# A minibinder on the helical surface of a phage tail assembly protein

The surface covered by the binder was mostly helical. It took in a largely nonpolar patch, a neighboring helix bearing both acidic and basic side chains, and a stretch near the C-terminus. The target was a phage tail assembly protein from an unclassified Brevundimonas, possibly just one domain of it, and the binder was a 74-residue minibinder that met it with strands and loops.

Target sequence: MTDKTPTAVAVASSNITVVKDSDGRELHIKKLNTLEGAKLTRACGDAASNQPYMIYATLAASVRQIDDTPMQFPKSVDQVESLIGRLDDAGMEAVARWAESLAPQNQDDVWSAAKN

Starting binder sequence: SPNPEEITIDLKKNKVFIEPFPGNPNLRFLGFRDEKGKLRLFYFEKDDAEEKDGALVIPALEDGKPVRIIIRPN

A model of the two together, with the target as the first chain:
């Protein structure tokens, strides 16, 4: 498979975004769909009632590959925490910045995202 | 403290991202970087967000602690 490195703007419409973290690793990021969200909630088990935990779990599970290593979608709390640990501060910050880059900038979109 | 922290986010000066929680369409998470560049993460139920006096008022949780978020328009 040849290397595909789309621009951040184009990738936002193509489901996969590649970013670099502060350690120089390339993170391949894809927003979770509804099924993946449900699977992640199941993987987290009792921890899923901890909403801060679910925020971190959701960000981490969005990372599908680190450099040349594909990541398995987590199936248990232990795998979620292993992924968070593998990303560490550098990776988690990079995926959070990716999420921020999707943020709407105008009032109508912010109101819609909060209420709808 | 007995009263929740109140955070005012001015859209003229700040980005805020709000996303639905995957697998639970009534939950939203909200991310905001403060003046020191620290990312703060909150969650709330969409039905709790209210528009008052041109601002959006959100009773949210940050790490389990109640926080009242006020988003002022651009």
């Amino acid at each position: 498979m040849t290397d595909k490195t789309p621009t951040a703007v184009a990738v936002a419409s193509s489901n996969i975004t590649v970013v670099k973290d502060s350690d120089g690793r390339e993170l391949h990021i894809k927003k979770l769909n509804t099924l993946e969200g449900a699977k992640l909630t199941r993987a987290c088990g009792d921890a899923a009632s901890n909403q801060p935990y679910m925020i971190y779990a959701t960000l981490a599970a969005s990372v599908r590959q680190i450099d040349d290593t594909p990541m398995q979608f987590p199936k248990s709390v232990d795998q979620v925490e292993s992924l968070i640990g593998r990303l560490d501060d550098a990776g988690m910050e990079a995926v959070a910045r990716w999420a921020e880059s999707l943020a709407p900038q105008n009032q109508d979109d912010v109101w819609s995202a909060a209420k709808n | 403290s007995p009263n929740p922290e109140e955070i005012t986010i001015d859209l003229k000066k700040n980005k805020v991202f709000i996303e639905p929680f995957p697998g639970n369409p009534n939950l939203r998470f909200l991310g905001f970087r403060d003046e020191k560049g620290k990312l703060r993460l909150f969650y709330f139920e969409k039905d709790d967000a209210e528009e008052k006096d041109g601002a959006l008022v959100i009773p949210a949780l940050e790490d389990g602690k109640p926080v009242r978020i006020i988003i002022r328009p651009n």

All structures and effects described here came from a structural model, so they are plausible predictions that were not checked by measurement. Every variant was made by mutating the binder in the current lead, initially the starting design, and was compared with that lead.

## The charged helix and the C-terminal stretch

L11->F/R33->T/L39->H was predicted to diminish binding sharply. In the starting binder, loop residue L11 lay against target V110, R33 on strand 3 formed salt bridges with target E93 and E100, and L39 on strand 4 grazed target A96 and E100. The variant could not be placed reliably on the target, so its new contacts were unknown. Threonine could not have replaced the charge of arginine, but the three mutations came together and their shares of the loss were not separable.

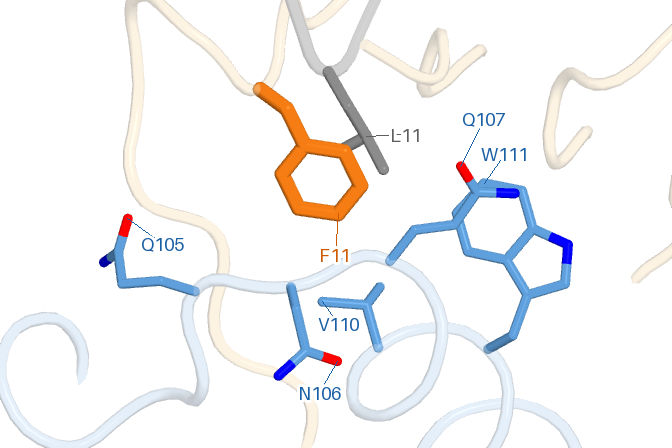
Binder L11->F near target Q107, V110 and W111, with the old side chain in gray, the new one in orange and target residues in blue. The close-ups each come from a single predicted structure, whose polar contacts are dashed; the text follows the consensus of the predictions, so the two can differ.

E19->L left predicted binding essentially unchanged. On strand 2, the glutamate had formed a salt bridge with target K31. The leucine gave this up and only brushed target A99, while binder F17 lost contact with target A103. That salt bridge appeared dispensable, perhaps because an exposed ion pair gains little over contact with water. The starting design remained the lead.

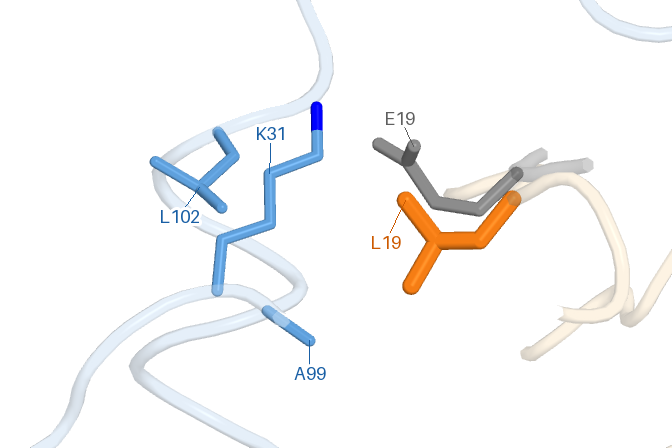
Binder E19->L with target K31, A99 and L102.

K46->R was computed to be neutral. The loop lysine had rested against target K115, and arginine kept that contact while also reaching target N116. Elsewhere, binder K15 came away from target Q105. The swap preserved a long, positively charged side chain and brought no net benefit, so it was not kept.

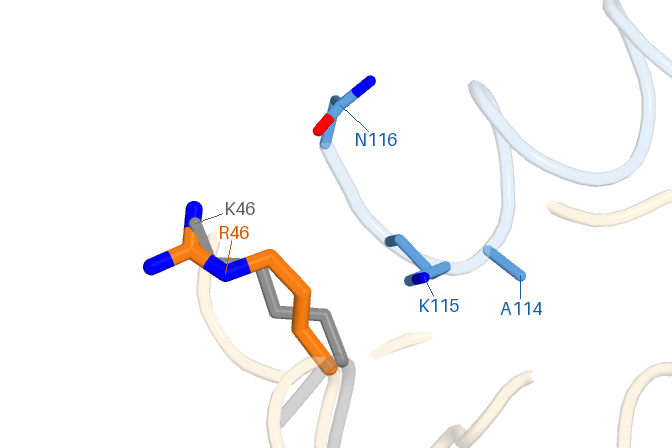
Binder K46->R beside target A114, K115 and N116.

K46->I likewise made no appreciable difference to predicted binding. Isoleucine still touched target K115, despite being shorter, branched and uncharged. Taken with the arginine result, this suggested that charge mattered little at binder position 46. The lysine stayed.

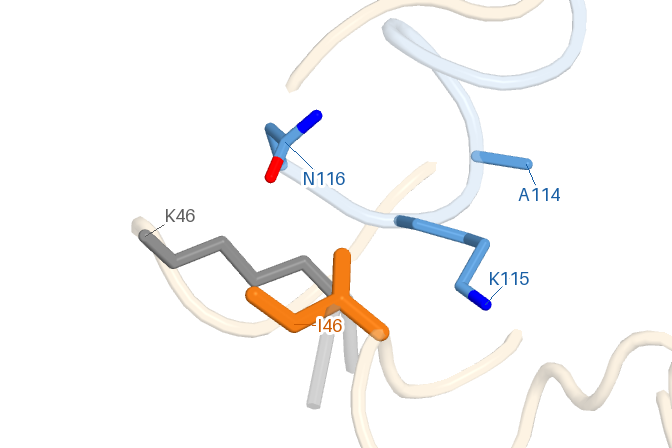
Binder K46->I beside target A114, K115 and N116.

R33->N was computed to be strongly unfavorable. The binder arginine had bridged target E93 and E100, even though this put it close to the like charge of target R97. With asparagine, the model no longer settled on a dependable binding arrangement. A short, neutral amide could supply neither the reach nor the charge, which probably explained the loss. This mutation alone was enough for an effect as severe as that of the earlier triple variant.

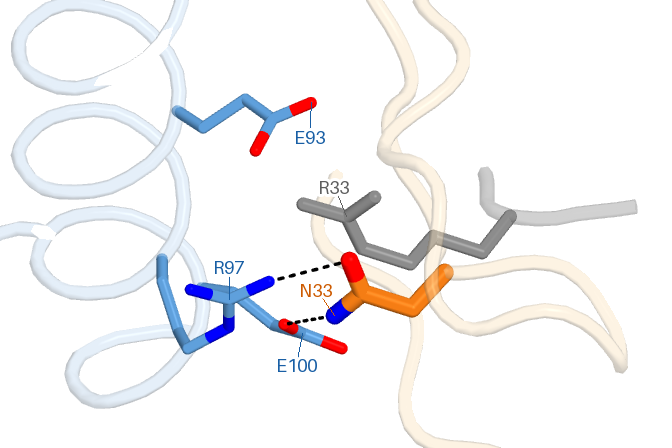
Binder R33->N facing target E93, R97 and E100.

## The patch around target I55 and its borders

L41->R was predicted to diminish binding. The strand 4 leucine had sat against target I55 and Y56, and the arginine variant gave no trustworthy complex to inspect. A likely reason was the cost of pushing a charged group against a nonpolar surface, where it would lose water without finding a partner. The lead was unchanged.

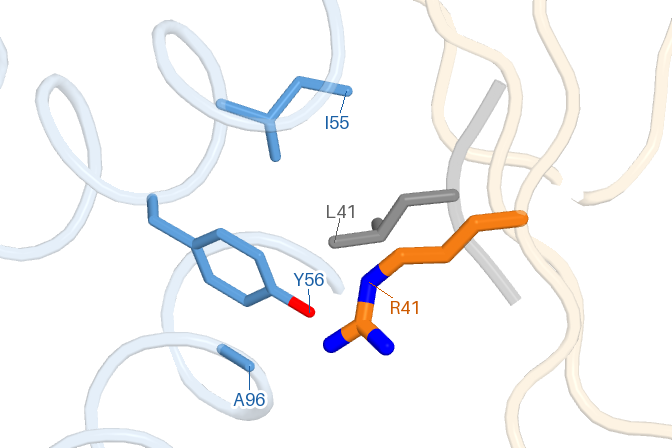
Binder L41->R near target I55, Y56 and A96.

E19->L/Y43->A/G64->D was computed to be favorable and became the current lead. Binder L19 again traded the salt bridge with target K31 for a light touch on A99. On strand 4, Y43 had contacted target Q51 and P52, whereas the much smaller alanine met Q51 and I55. In the binder loop, G64 had skimmed target P52, and aspartate skimmed both N50 and P52. Binder L39 also gained contact with target A96, and binder K46 with target N116.

Since E19->L had been neutral alone, the gain probably involved one or both of the other mutations. Removing the tyrosine ring may have let the strand sit closer to the helix, but no variant isolated that effect. All three mutations were carried forward.

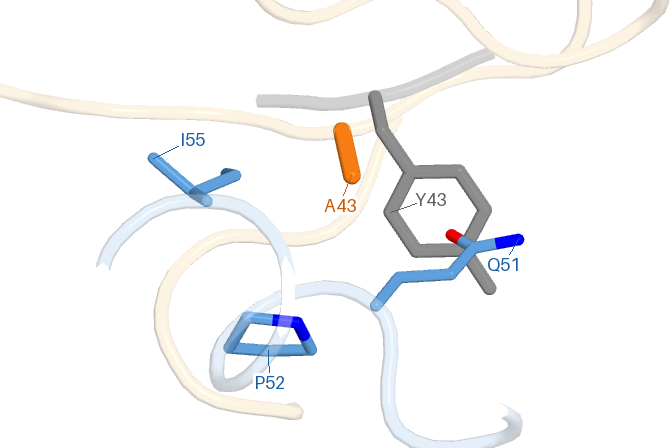
Binder Y43->A with target Q51, P52 and I55.

L41->P, made on this new lead, was computed to be unfavorable. Leucine had touched both target I55 and Y56, while proline retained only Y56. Proline is compact and lacks the backbone NH that strands use for pairing, and in this setting it seemed to cover the nonpolar patch less well. Leucine was retained.

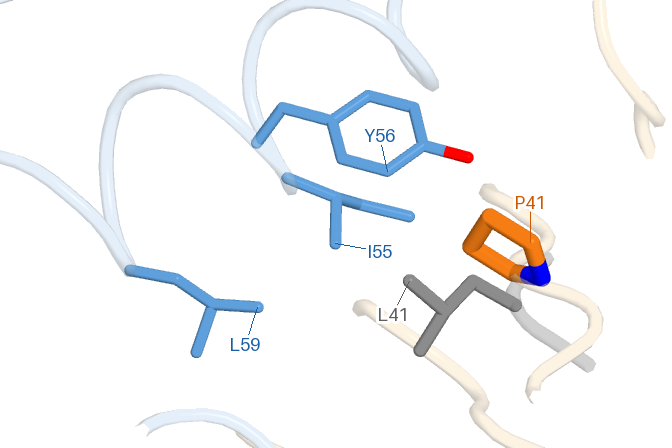
Binder L41->P near target I55, Y56 and L59.

Binding was also predicted to diminish with F21->Q/P22->V/L41->V, which was set aside. In the loop after strand 2, binder F21 had contacted target T41 and M54, and glutamine kept only M54. Binder P22 had lain along target L32, N33 and T34, whereas valine met T34 and G37. Binder V41 preserved the contacts with target I55 and Y56, but binder L39 lost target A96 and binder L56 lost target K115. A polar amide beside methionine, or the removal of a loop-stiffening proline, could each have been costly, though neither was tested alone.

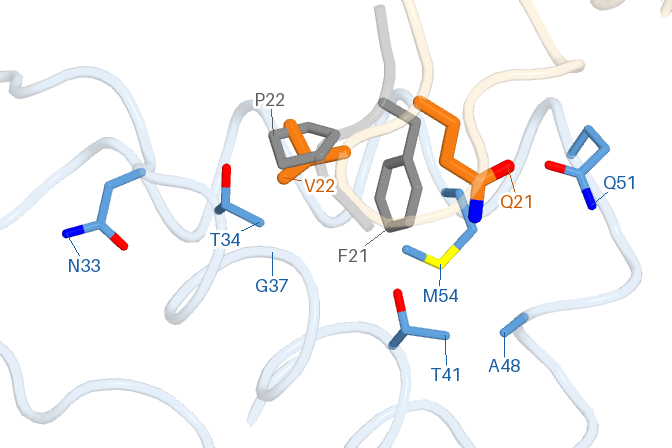
Binder P22->V and F21->Q with target residues including N33, T34, G37, T41 and M54.

## Contacts from target T34 to A114

A55->M had no clear effect on predicted binding. This strand 6 position of the binder made only glancing contact with target W111, both as alanine and as methionine. The longer side chain apparently found no extra surface to cover, and it was not adopted.

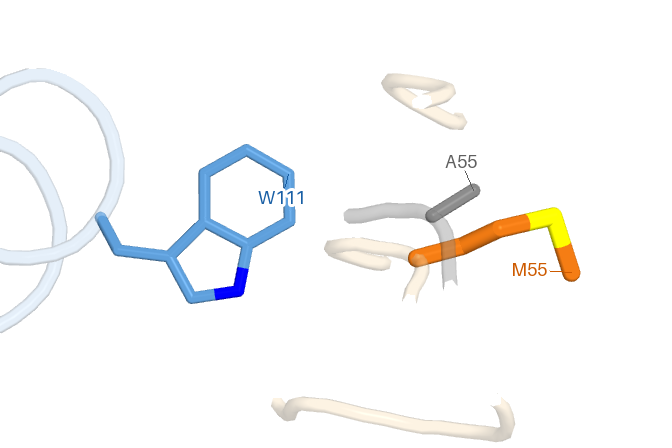
Binder A55->M beside target W111.

For G23->Q, the computed outcome was again little change. The loop glycine had been at the fringe of target T34. Glutamine reached target G37 and A38 and formed a hydrogen bond with target T41, while binder L39 slipped away from target A96. The new contacts may have been offset by that loss or by the cost of ordering a flexible side chain. The lead kept its glycine.

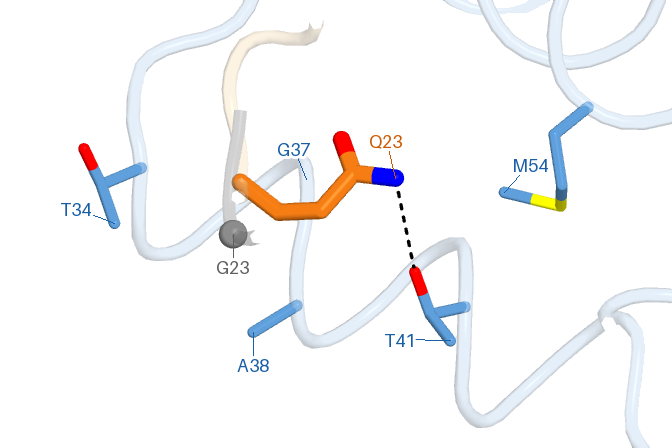
Binder G23->Q with target T34, G37, A38 and T41.

F42->W/A43->F/D63->Y was computed to be unfavorable. Binder position 42, on strand 4, stayed in marginal contact with target I55. Phenylalanine at 43 kept target Q51 but lost the I55 contact that alanine had made. In the binder loop, D63 had been hydrogen bonded to target Y56, and tyrosine instead leaned on target P52. The added bulk may have held the binder away from the helix. This fitted a preference for a small residue at 43 without proving it, and none of the three mutations was kept.

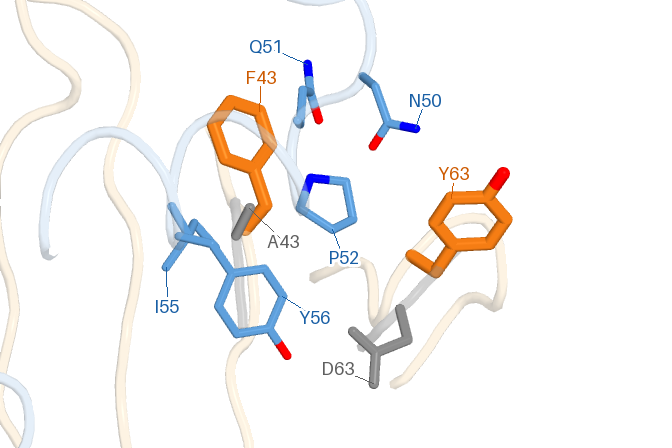
Binder A43->F and D63->Y with target Q51, P52, I55 and Y56.

I18->L was predicted to diminish binding, conservative as it was. Both side chains on strand 2 contacted target A113 and A114, and the only contact lost was between binder K46 and target N116. The contacts therefore did not explain the result well. Isoleucine branches closer to the backbone and generally suits strands better, which may have mattered here, and it stayed in the lead.

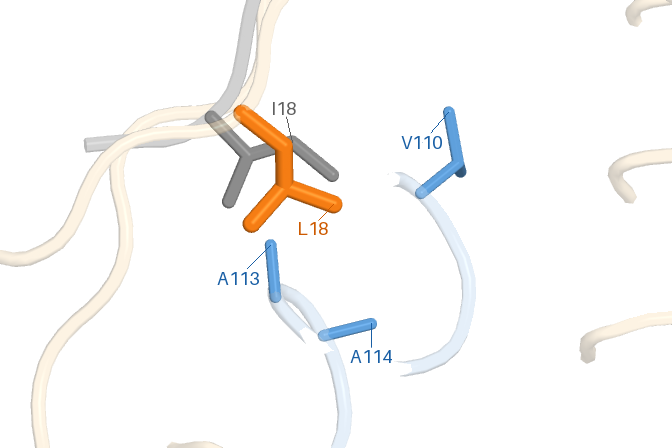
Binder I18->L with target V110, A113 and A114.

## The helix from target P52 to T58 and the neighboring glutamates

F21->M was predicted to boost binding, and it was taken into the current lead. The phenylalanine had touched target T41 and M54, while methionine lay along M54, I55 and T58. A flexible, nonpolar chain could plausibly follow this helix face better than a rigid ring. The gain came even though binder F17 lost contact with target A99 and binder L41 with target Y56.

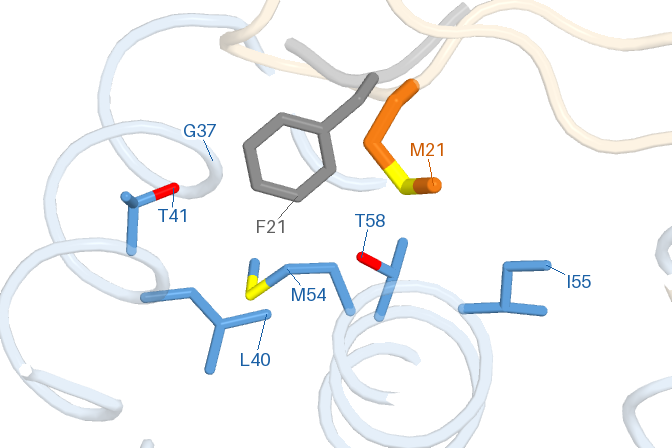
Binder F21->M with target T41, M54, I55 and T58.

R33->A/F42->I/E45->S was computed to be highly unfavorable and was discarded. Alanine at binder position 33 lost the salt bridges with target E93 and E100 and made no lasting contact. Serine at 45, on strand 4, lost the hydrogen bond that glutamate had made with target Q51, and isoleucine at 42 still only grazed target I55. A new backbone hydrogen bond from binder G37 to target R97 did not compensate. Given the R33->N result, the missing arginine was the likeliest cause, although the other mutations may have contributed.

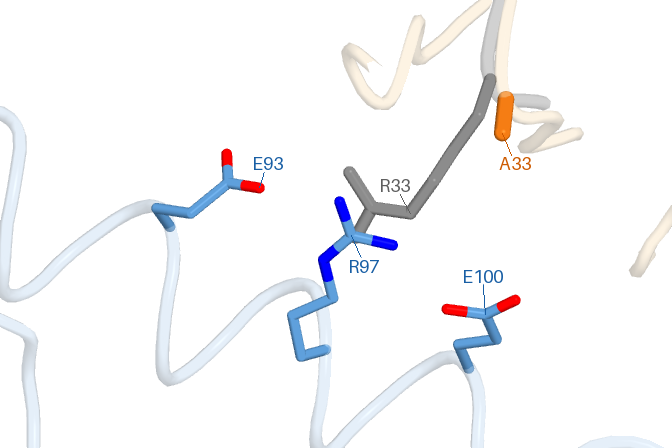
Binder R33->A facing target E93, R97 and E100.

D63->I was computed to be favorable and gave a new lead. The aspartate's hydrogen bond to target Y56 was replaced by nonpolar contact with target P52, Y53 and Y56. Binder L41 also regained target Y56, while the binder's K15, M21 and L39 lost the target's Q105, T58 and A96, respectively. The proline and tyrosine rings seemed to form a site better served by a branched hydrocarbon than by a carboxylate, which is costly to remove from water.

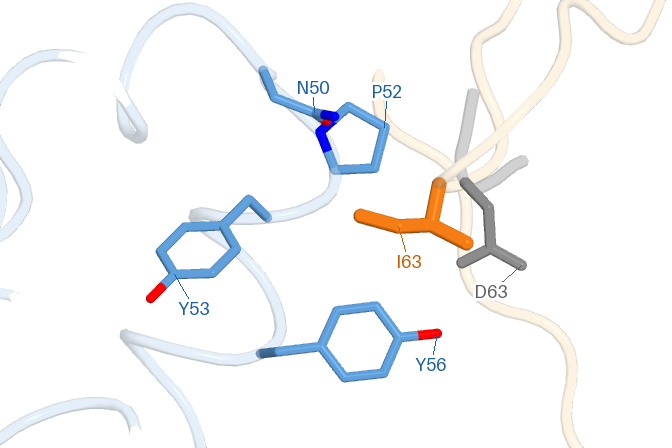
Binder D63->I with target P52, Y53 and Y56.

A large drop in binding was predicted for K15->T/I63->Y/P73->Y, so the lead stood. Binder loop position 15 remained at the margin of target E100 and Q105. Tyrosine at 63 contacted target Y56 and formed a hydrogen bond with it, but gave up P52 and Y53. Near the binder's C-terminus, P73 had brushed target Q107 and W111, and tyrosine settled against Q107. Binder L11 gained target V110, whereas binder K46 lost target N116 and binder N74 lost a backbone hydrogen bond with target Q107. Poorer coverage at 63 was a plausible cause, but it could not be separated from the other changes.

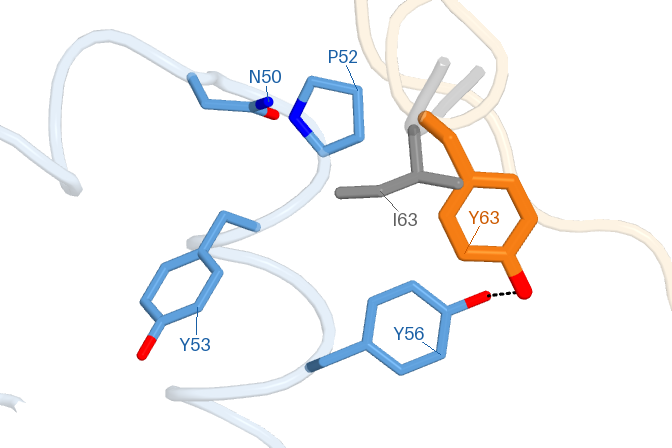
Binder I63->Y with target P52, Y53 and Y56.

L41->P, now made on the lead carrying M21 and I63, was predicted to boost binding and was kept. This time proline contacted both target I55 and Y56, as leucine had, whereas in the earlier unfavorable variant it had missed I55. The two backgrounds differed only by F21->M and D63->I, which may have seated the binder so that the compact ring could fit. The contacts alone did not show why proline now surpassed leucine.

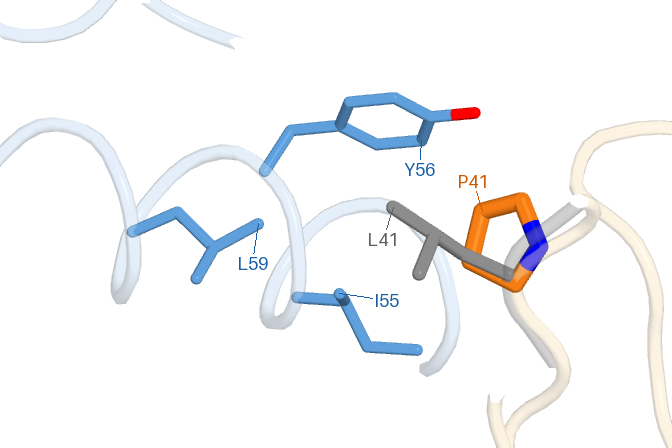
Binder L41->P in the M21 and I63 background, near target I55, Y56 and L59.

## The assembled interface

The best design overall carried E19->L/F21->M/L41->P/Y43->A/D63->I/G64->D. It was predicted to bind far better than the starting design, and its interface was modelled with confidence.

Final binder sequence: SPNPEEITIDLKKNKVFILPMPGNPNLRFLGFRDEKGKLRPFAFEKDDAEEKDGALVIPALEIDKPVRIIIRPN

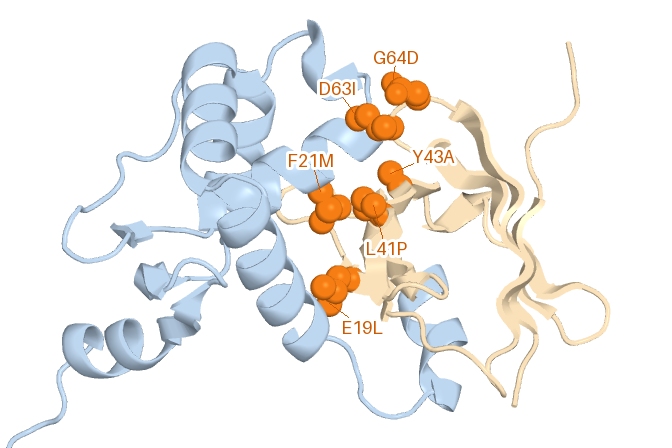
The whole final complex, with the target in pale blue, the binder in pale orange and the side chains that differ from the start as orange spheres.

## What the predictions favored on this target

The clearest preference was for arginine at binder position 33, paired with target E93 and E100. Every variant that replaced it with a shorter, neutral residue was computed to be much worse.

Along the target helix from P52 to L59, the predictions favored well-fitted nonpolar side chains: flexible methionine at binder position 21, branched isoleucine at 63, and leucine or proline at 41, with proline favored only once M21 and I63 were present. Alanine at 43 belonged to a favorable combination but was never isolated. Binder F29 also covered target I55 and L59, though it was not varied.

At the target's C-terminal end, isoleucine was preferred to leucine at binder position 18, against A113 and A114. Binder R28 formed hydrogen bonds with the target backbone there, and binder E51, L56 and I71 surrounded target W111, all untested by mutation. The substitutions tried singly at binder positions 19, 23, 46 and 55 made little difference.

The predictions argued against removing the arginine at binder position 33, placing a charge at 41 and, less directly, adding large aromatic rings at 43 and 63. Extra contacts or hydrogen bonds did not by themselves raise predicted binding, and a mutation disfavored in one background could be favored once its neighbors had changed.